Researcher: The target is a TetR family transcriptional regulator from Azospirillum, a bacterial protein of the class that typically represses genes by binding DNA. The sequence may be one domain of it. The binder is a nanobody.

Target sequence: MENSVRSERTRNAVLQAALTIIARDGPGRLTLDAIVKESGMSKGALLHHFRNKSAVLAALLAFQTEQFEEASRHFLAEHENALAYPQLAAQIDTLRQTLTRQRAIAFAVFAVVADNPDLLSSAREHSAGTVAKMKAEATDPDLALLRWAAARGLAVTELLGMCPLSQEDRDRLFDRLFDDDRWTGCQSSTL

Starting nanobody: QVQLQESGGGLVQAGGSLRLSCAASGTLSSVNYMGWYRQAPGKEREFVATISRGGRTNYADSVKGRFTISRDNAKNTVYLQMNSLKPEDTAVYYCAVLRLSGGPKTYWGQGTQVTVSS

Co-folded model of the target and the binder:
């Protein structure tokens, strides 16, 4: 019990140091030596918990995934009964929050891509579960997936610094992606 | 900010009907969903019904077929027609609006008491 608490505290200190380096210096400056300097721990202590930079990046990806899932769960607890497609809405809102709340954590995901693309298979598996939930609730699953893909595109392009849209444009587009009434084309069906 | 004014609560016998109203005012251009929640003594607030600007409705299973939500977009007013009332429907009924612009935010009315006697 005490060893597992001490081990978790050390692990969290490493992750916090890594996030601080990314936020201050950019993801290209993340190294084990930089983490040692930032955290004040010995390199031996760091290597006891994380064999290499890829292990730190894997833990940061897991942390980002948990933060995203927690935000999504919070949204659902508050809003799910009021909305036609609550799983989709939770994804769109959480993606919007990524743009406004913690760019350093989101940007750490792109550092994973640059360093060790094999770590992305875990992220794909988590995304598959989310996709299944969105499809199950939707009357038009392809439309739900298009709305979701558009929200991800807005988020990713902004995080890469490649989005030519203004903040006002992005806000308006997220509002539209979120509004179910803008996406239902069916009036009545003739059999 | 959005301000909500509820009316129409009261005492009614089982099997009776009531109609609740809620008028919204303030910054309304981004109000997409309006609805009703209720809270019985000692219980958590629970969802009753919502309606979107476009008229899409959603109901809790416990009220389907008995309650009808409607909306007058010109007046920014939502109504809840409650028929075939049961003692279990006794609660404080809260109007709620969901504003989507800049991220979803719910605004609450002060509530109106509905009491269904046997």
């Amino acid at each position: 019990m005490e060893n597992s608490v001490r081990s978790e505290r050390t692990r969290n200190a490493v992750l916090q140091a890594a996030l601080t380096i990314i936020a201050r210096d950019g993801p290209g400056r993340l190294t084990l030596d930089a983490i040692v300097k930032e955290s004040g721990m010995s390199k031996g202590a760091l290597l006891h918990h994380f064999r290499n930079k890829s292990a730190v990046l894997a833990a940061l990806l897991a942390f980002q995934t948990e933060q995203f899932e927690e935000a999504s769960r919070h949204f659902l607890a508050e809003h799910e009964n009021a909305l036609a497609y609550p799983q989709l809405a939770a994804q769109i809102d959480t993606l919007r929050q990524t743009l406004t709340r913690q760019r350093a954590i989101a940007f750490a995901v792109f550092a994973v891509v640059a360093d060790n693309p094999d770590l992305l298979s875990s992220a794909r598996e988590h995304s598959a579960g989310t996709v299944a939930k969105m499809k199950a609730e939707a009357t038009d699953p392809d439309l739900a997936l298009l709305r979701w893909a558009a929200a991800r595109g807005l988020a990713v392009t902004e995080l890469l610094g490649m989005c030519p849209l203004s903040q006002e444009d992005r806000d308006r587009l997220f509002d539209r992606l979120f509004d179910d009434d803008r996406w239902t084309g069916c009036q009545s069906s003739t059999l | 900010q959005v301000q909500l004014q509820e009316s129409g609560g009261g005492l009614v016998q089982a099997g009776g009907s009531l109609r609740l109203s809620c008028a919204a005012s303030g910054t309304l251009s981004s109000v997409n969903y309006m609805g009703w929640y209720r809270q019985a003594p000692g219980k958590e607030r629970e969802f009753v019904a919502t309606i979107s600007r476009g008229g899409r409705t959603n109901y809790a299973d416990s009220v389907k077929g008995r309650f009808t939500i409607s909306r007058d977009n010109a007046k920014n007013t939502v109504y809840l027609q409650m028929n075939s009332l049961k003692p279990e429907d006794t609660a404080v009924y809260y109007c709620a609006v969901l504003r989507l612009s800049g991220g979803p935010k719910t605004y609450w009315g002060q509530g109106t008491q509905v009491t269904v006697s046997s």

How does the starting design sit?

Modeller: Both chains are numbered sequentially, so these are not standard antibody numbers. The nanobody covers a patch made of target helices and the loops beside them. Three features stand out: a greasy area around the target's Phe75, Leu83 and Phe178; a small shelf at Asn81 and Ala82; and an acidic stretch including Asp175, Asp179, Asp180 and Asp181. From CDR3, the binder's Leu98 packs on Leu83, Leu100 on Phe178, and Pro104 on Phe75, His79 and Asp93. From CDR2, Thr50 and Asn58 hydrogen-bond to the shelf's backbone, while Arg56 forms a salt bridge with Asp181. Tyr33 in CDR1 packs on Leu83 and hydrogen-bonds to Asp180.

Researcher: How far can these structures and outcomes be trusted?

Modeller: All of them, including whether a mutation helps or hurts binding, are computed predictions that no experiment has checked.

Researcher: Take the starting design as the parent. The first candidate carries Leu98→Ile in CDR3. What happens?

Modeller: Its predicted affinity is higher, so it becomes the parent. The contacts don't make the reason obvious. Leu98 packs on the target's Leu83, whereas Ile98 only grazes His79 and Ala82. Elsewhere, the binder's Phe47 now also packs on Ala82, but Arg56 loses its salt bridge with Asp181. The gain may come from a better fit of the loop as a whole, though that is a guess.

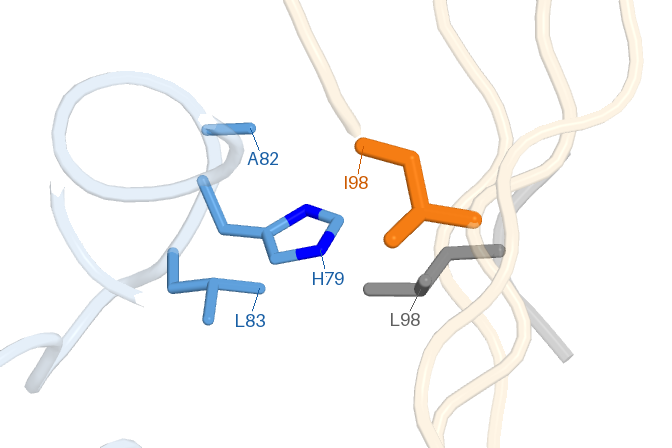
Leu98→Ile, with the old side chain in gray, the new one in orange and target residues His79, Ala82 and Leu83 in blue. Only one of the repeated predictions is pictured each time, with dashes for its possible hydrogen bonds; only those that persist from model to model count as bonds in the text.

Researcher: Next is Thr50→Tyr, in CDR2.

Modeller: Computed binding goes down, and the parent stays. Thr50 packs on the target's Ala82 and hydrogen-bonds to its backbone. Tyr50 packs on Asn81 and Ala82 but makes no such bond. Arg56 regains its salt bridge with Asp181, yet Tyr33 loses its hydrogen bond to Asp180 and Phe47 its packing on Ala82. Tyrosine is probably too bulky for this shelf.

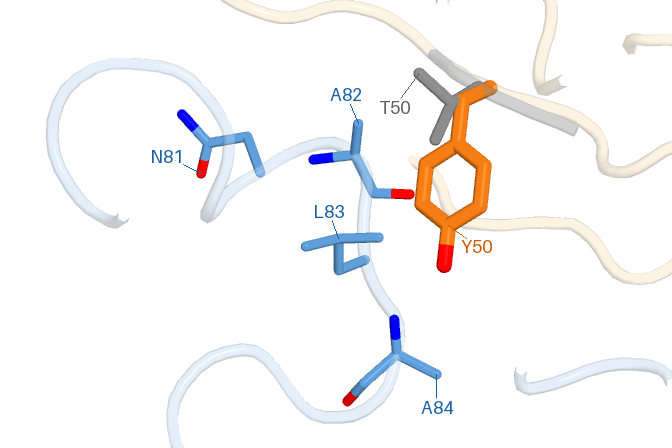
Thr50→Tyr beside target residues Asn81, Ala82, Leu83 and Ala84.

Researcher: And a candidate with Thr50→Tyr again, plus Gly103→Glu in CDR3?

Modeller: This one scores far below the parent, which is kept. Tyr50 again trades the backbone hydrogen bond for packing on Asn81 and Ala82. Gly103 lies lightly against the target's Asp93 and Arg96, and Glu103 instead forms a salt bridge with the target's Arg101. Arg56 recovers its salt bridge too, but Gly102 loses its backbone hydrogen bond to Asp175. Since Tyr50 alone costs less, Glu103 seems to add harm despite its new salt bridge.

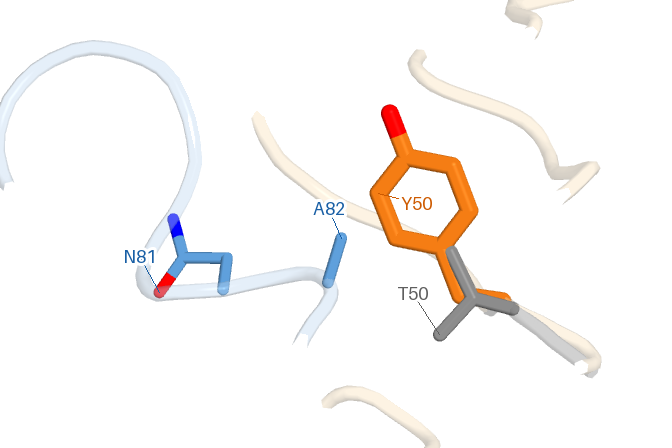
Thr50→Tyr, from the candidate that also carries Gly103→Glu, with target residues Asn81 and Ala82.

Researcher: What about Leu100→Asp, in CDR3?

Modeller: It is expected to reduce affinity by a large margin, and the parent is unchanged. Leu100 packs on the target's Leu83 and Phe178. Asp100 has no reliably predicted position, so its contacts can't be described. The likely reason is simple: a charged side chain is a poor replacement for a greasy one against leucine and phenylalanine.

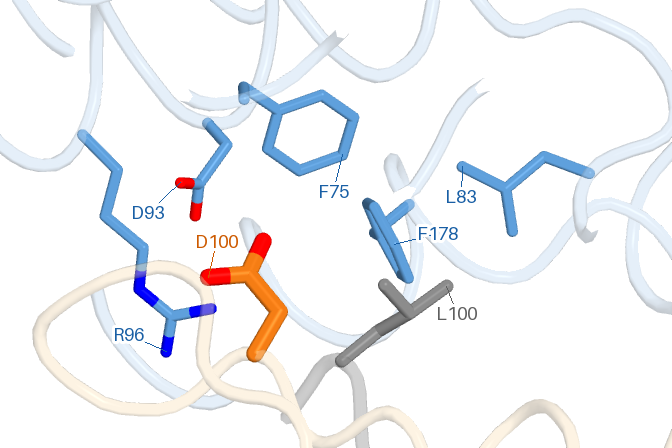
Leu100→Asp, with target residues Phe75, Leu83, Asp93, Arg96 and Phe178.

Researcher: Two positions along the same loop, Gly102→Ser?

Modeller: Predicted affinity is about level with the parent's, so nothing is carried forward. Gly102 makes a hydrogen bond from its own backbone to the target's Asp175. In the candidate that bond is gone, and Ser102 makes only slight contact with Asp175. The bond apparently contributes little to the prediction.

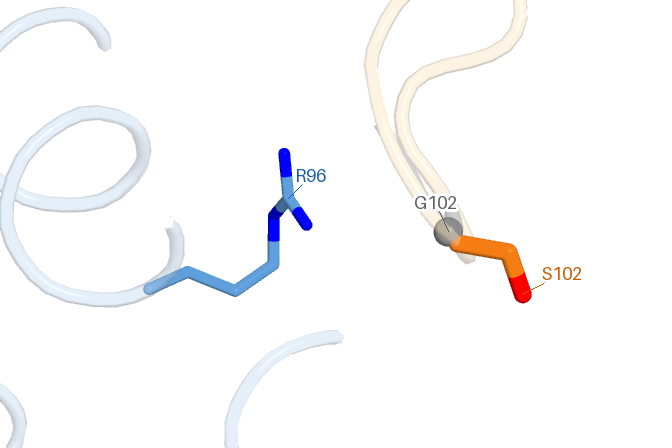
Gly102→Ser, with target residue Arg96.

Researcher: Now Leu100→Gln, which is polar but uncharged.

Modeller: Computed binding falls steeply, and the parent remains. Gln100 does find partners: it hydrogen-bonds to the backbone of the target's Asp175 and packs on Asp175 and Phe178. It gives up Leu83, however. Arg56 also loses its packing on Ala84, Gly102 its bond to Asp175, and Pro104 its contact with His79. Polarity itself seems unwelcome at position 100, even without a charge.

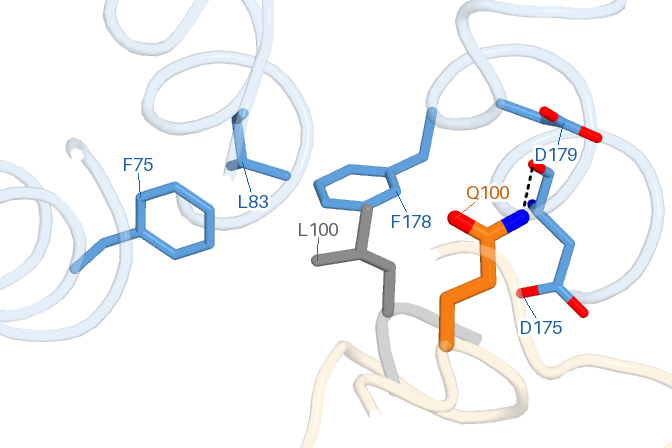
Leu100→Gln, with target residues Phe75, Leu83, Asp175, Phe178 and Asp179.

Researcher: Pro104→Val, near the end of CDR3?

Modeller: This candidate scores above the parent and replaces it. Pro104 packs on the target's Phe75, His79 and Asp93. Val104 keeps all three and adds Phe178, while Ser101 now packs on Asp175. The extra greasy contact with Phe178 plausibly explains the gain.

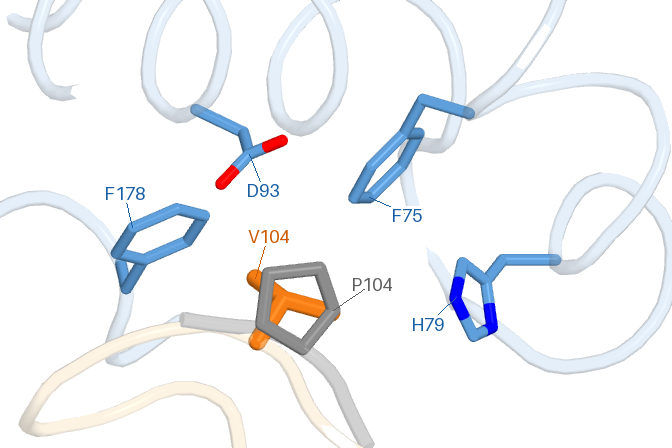
Pro104→Val, with target residues Phe75, His79, Asp93 and Phe178.

Researcher: On that new parent, consider Tyr33→Gln in CDR1 together with Gly102→Ala in CDR3.

Modeller: The pair is expected to reduce affinity, so neither mutation is kept. Tyr33 packs on the target's Leu83 and hydrogen-bonds to Asp180 and to the backbone of Ala84. Gln33 retains only the packing. Ala102 loses the backbone bond to Asp175, and Val31 and Val104 each drop a contact, with Phe178 and Asp93 respectively. The loss of tyrosine's two hydrogen bonds is a reasonable suspect, but the pair was not separated.

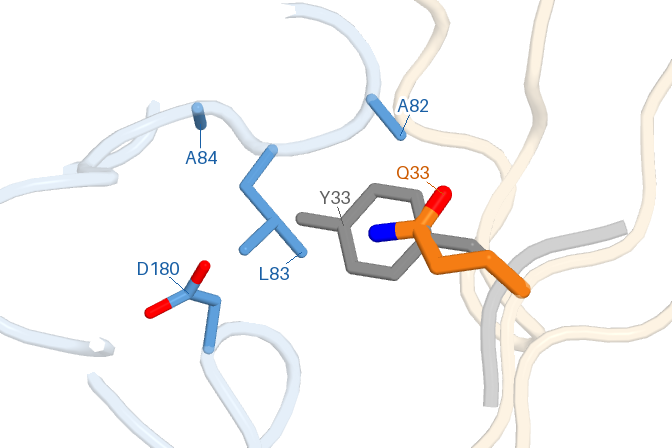
Tyr33→Gln, from the candidate that also carries Gly102→Ala, with target residues Ala82, Leu83, Ala84 and Asp180.

Researcher: Ser101→Arg puts a positive charge in CDR3, near the acidic stretch. How does it fare?

Modeller: Far below the parent, which stays in place. Ser101 packs on the target's Asp175. Arg101 does too, and adds a salt bridge to it. Asn32 and Asn58 even gain hydrogen bonds, to Asp179 and to the backbone of Asn81. Against that, Val31 loses its packing on Phe178 and Asp179, and Arg56 its bond to Tyr85. These losses hardly account for so large a drop; the long side chain may simply be too big here.

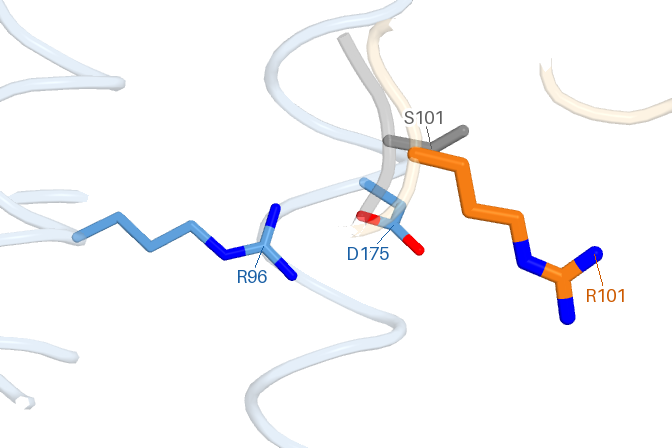
Ser101→Arg, with target residues Arg96 and Asp175.

Researcher: Two CDR2 mutations together, Ser52→Gly and Gly54→Ile?

Modeller: Predicted affinity is lower, and the parent holds. Both residues hydrogen-bond to the target's Asp181, Ser52 through its side chain and Gly54 through its backbone. Gly52 has no steady contact, and Ile54 merely packs on Asp181. Replacing two polar contacts with one greasy one probably suits an aspartate poorly, although the share of each mutation is unknown.

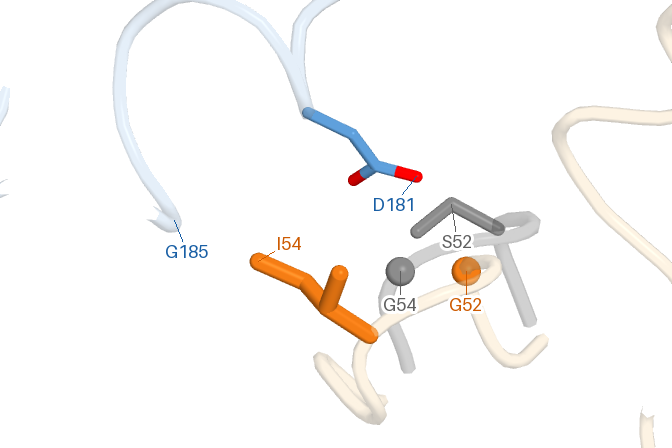
Ser52→Gly and Gly54→Ile, with target residues Asp181 and Gly185.

Researcher: Another pair: Ser29→Gly in CDR1 and Arg56→Ile in CDR2.

Modeller: The pair is expected to enhance affinity, and both mutations pass into the new parent. Residue 29 has no steady target contact before or after. Arg56 has a salt bridge with the target's Asp181 and a hydrogen bond to Tyr85; Ile56 gives these up and packs on Asp180 and Asp181. Leu100 also loses its contact with Leu83. The contacts alone wouldn't predict a gain, and the two mutations can't be credited separately.

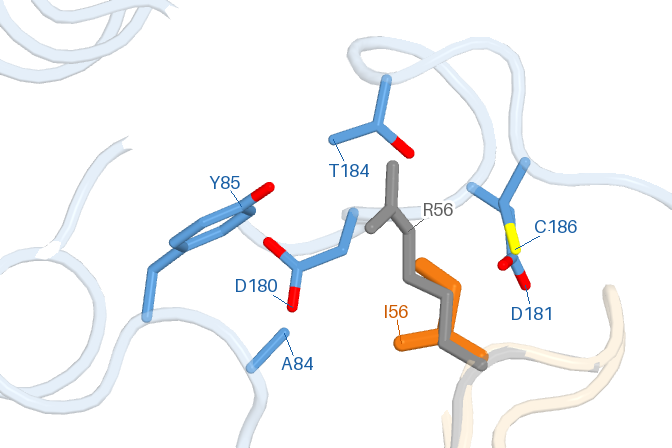
Arg56→Ile, from the candidate that also carries Ser29→Gly, with target residues Ala84, Tyr85, Asp180, Asp181, Thr184 and Cys186.

Researcher: Then Val31→Lys in CDR1 with Ser101→His in CDR3?

Modeller: Computed binding drops sharply, so the parent is retained. Val31 packs on the target's Phe178 and Asp179, while Lys31 packs on Asp175 and Asp179. His101 swaps serine's packing on Asp175 for a hydrogen bond to it. The new partners are acidic, yet the greasy contact with Phe178 is gone, which may matter more. Which mutation does the greater damage is unresolved.

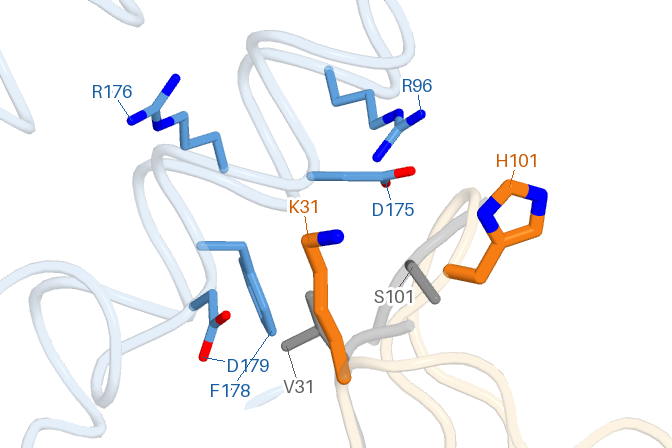
Val31→Lys and Ser101→His, with target residues Arg96, Asp175, Arg176, Phe178 and Asp179.

Researcher: Asn58→Asp, in CDR2, is a change of similar size.

Modeller: It scores below the parent and is not adopted. Asn58 packs on the target's Ala82 and hydrogen-bonds to its backbone. Asp58 has only a faint contact with Asn81. Leu100 regains Leu83, but that doesn't compensate. The shapes are close, so the added negative charge is the probable culprit.

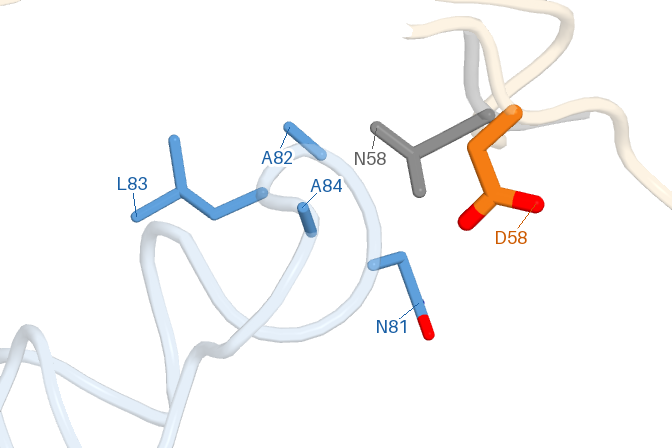
Asn58→Asp, with target residues Asn81, Ala82, Leu83 and Ala84.

Researcher: What do Thr50→Ser and Ser101→Thr do together?

Modeller: Very little: predicted affinity is about the same, and the parent is left as it was. Ser50 still packs on the target's Ala82 and hydrogen-bonds to its backbone, and Thr101 still packs on Asp175. Both swaps exchange one small hydroxyl side chain for another, which fits the flat result.

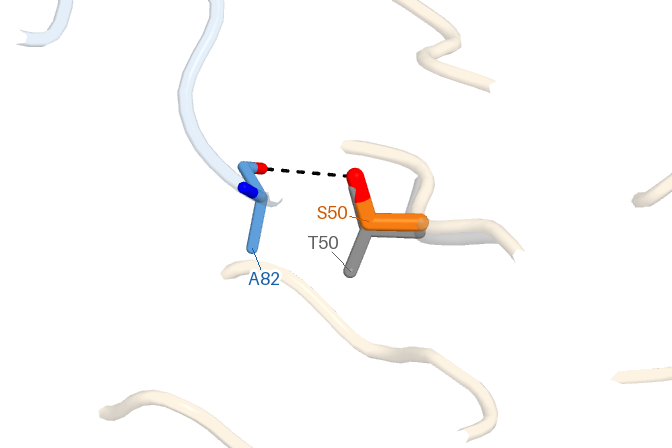
Thr50→Ser, from the candidate that also carries Ser101→Thr, with target residue Ala82.

Researcher: Gly54→Leu in CDR2 with Ile98→His in CDR3?

Modeller: This combination is expected to reduce affinity, so the parent carries on. Leu54 keeps the backbone bond to the target's Asp181 and packs on it as well. His98 packs on Ala82, which Ile98 only brushes. The damage shows up elsewhere: Tyr33 loses its bond to the backbone of Ala84, Ile56 its packing on Asp181, and Val104 its packing on Asp93. Neither mutation can be singled out.

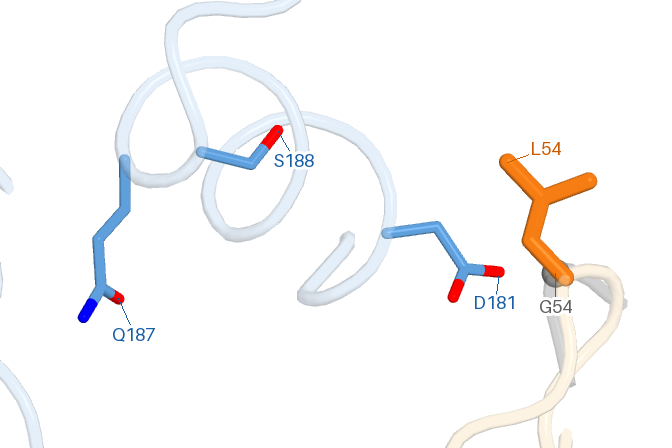
Gly54→Leu, from the candidate that also carries Ile98→His, with target residues Asp181, Gln187 and Ser188.

Researcher: And Val104→Pro with Lys105→Tyr, both in CDR3?

Modeller: The candidate comes out about level with the parent, which is kept. Pro104 still packs on the target's Phe75 and Asp93 but loses His79 and Phe178. Position 105 has no steady target contact as either residue. Why the lost packing costs so little is unclear; Tyr105 might offset it indirectly.

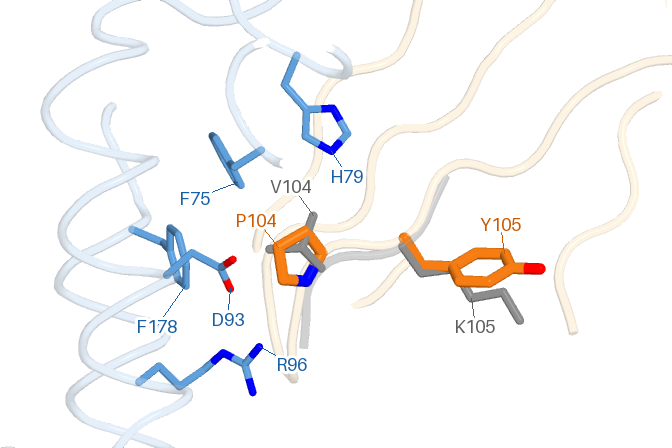
Val104→Pro and Lys105→Tyr, with target residues Phe75, His79, Asp93, Arg96 and Phe178.

Researcher: Which design is best overall, then?

Modeller: The parent as it now stands, with Ser29→Gly, Arg56→Ile, Leu98→Ile and Pro104→Val. Its predicted affinity is far higher than the starting design's, and its modelled interface is confident.

Final nanobody: QVQLQESGGGLVQAGGSLRLSCAASGTLGSVNYMGWYRQAPGKEREFVATISRGGITNYADSVKGRFTISRDNAKNTVYLQMNSLKPEDTAVYYCAVIRLSGGVKTYWGQGTQVTVSS

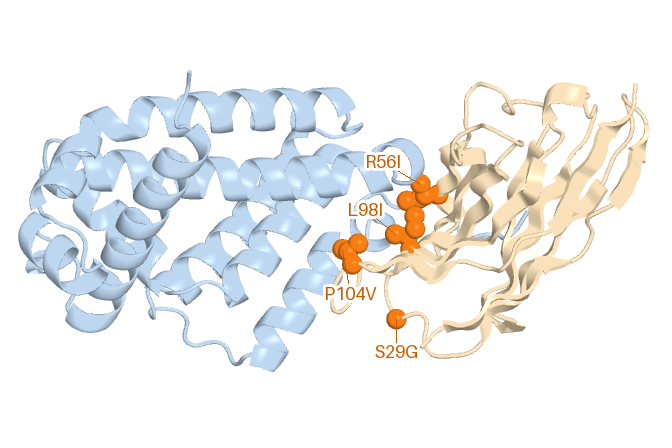
The whole final complex, with the target in pale blue, the nanobody in pale orange and the side chains that differ from the start as orange spheres.

Researcher: What does this target want from a binder?

Modeller: The predictions favor a greasy core in CDR3. Position 100 should stay leucine, since aspartate and glutamine each cost a great deal on their own. Valine at 104 beats proline in the direct swap, though proline draws level alongside Tyr105. Isoleucine at 98 is preferred to leucine, for reasons the contacts don't show.

Around the shelf at Asn81 and Ala82, they favor small or neutral polar side chains that reach the target's backbone: threonine or serine at 50, not tyrosine, and asparagine at 58, not aspartate.

Near the acidic stretch, extra positive charge is no easy win. Arg101 fares badly despite its salt bridge, while small serine or threonine is tolerated there. Replacing Arg56 with isoleucine accompanies a gain, though Ser29→Gly came with it. Val31, Tyr33, Ser52 and Gly54 also look worth keeping, but they were only changed in pairs, so that advice is tentative. Gly102 looks more forgiving, as serine there changes little.

The broader lesson is that a new hydrogen bond or salt bridge doesn't guarantee better predicted binding. What it displaces counts too.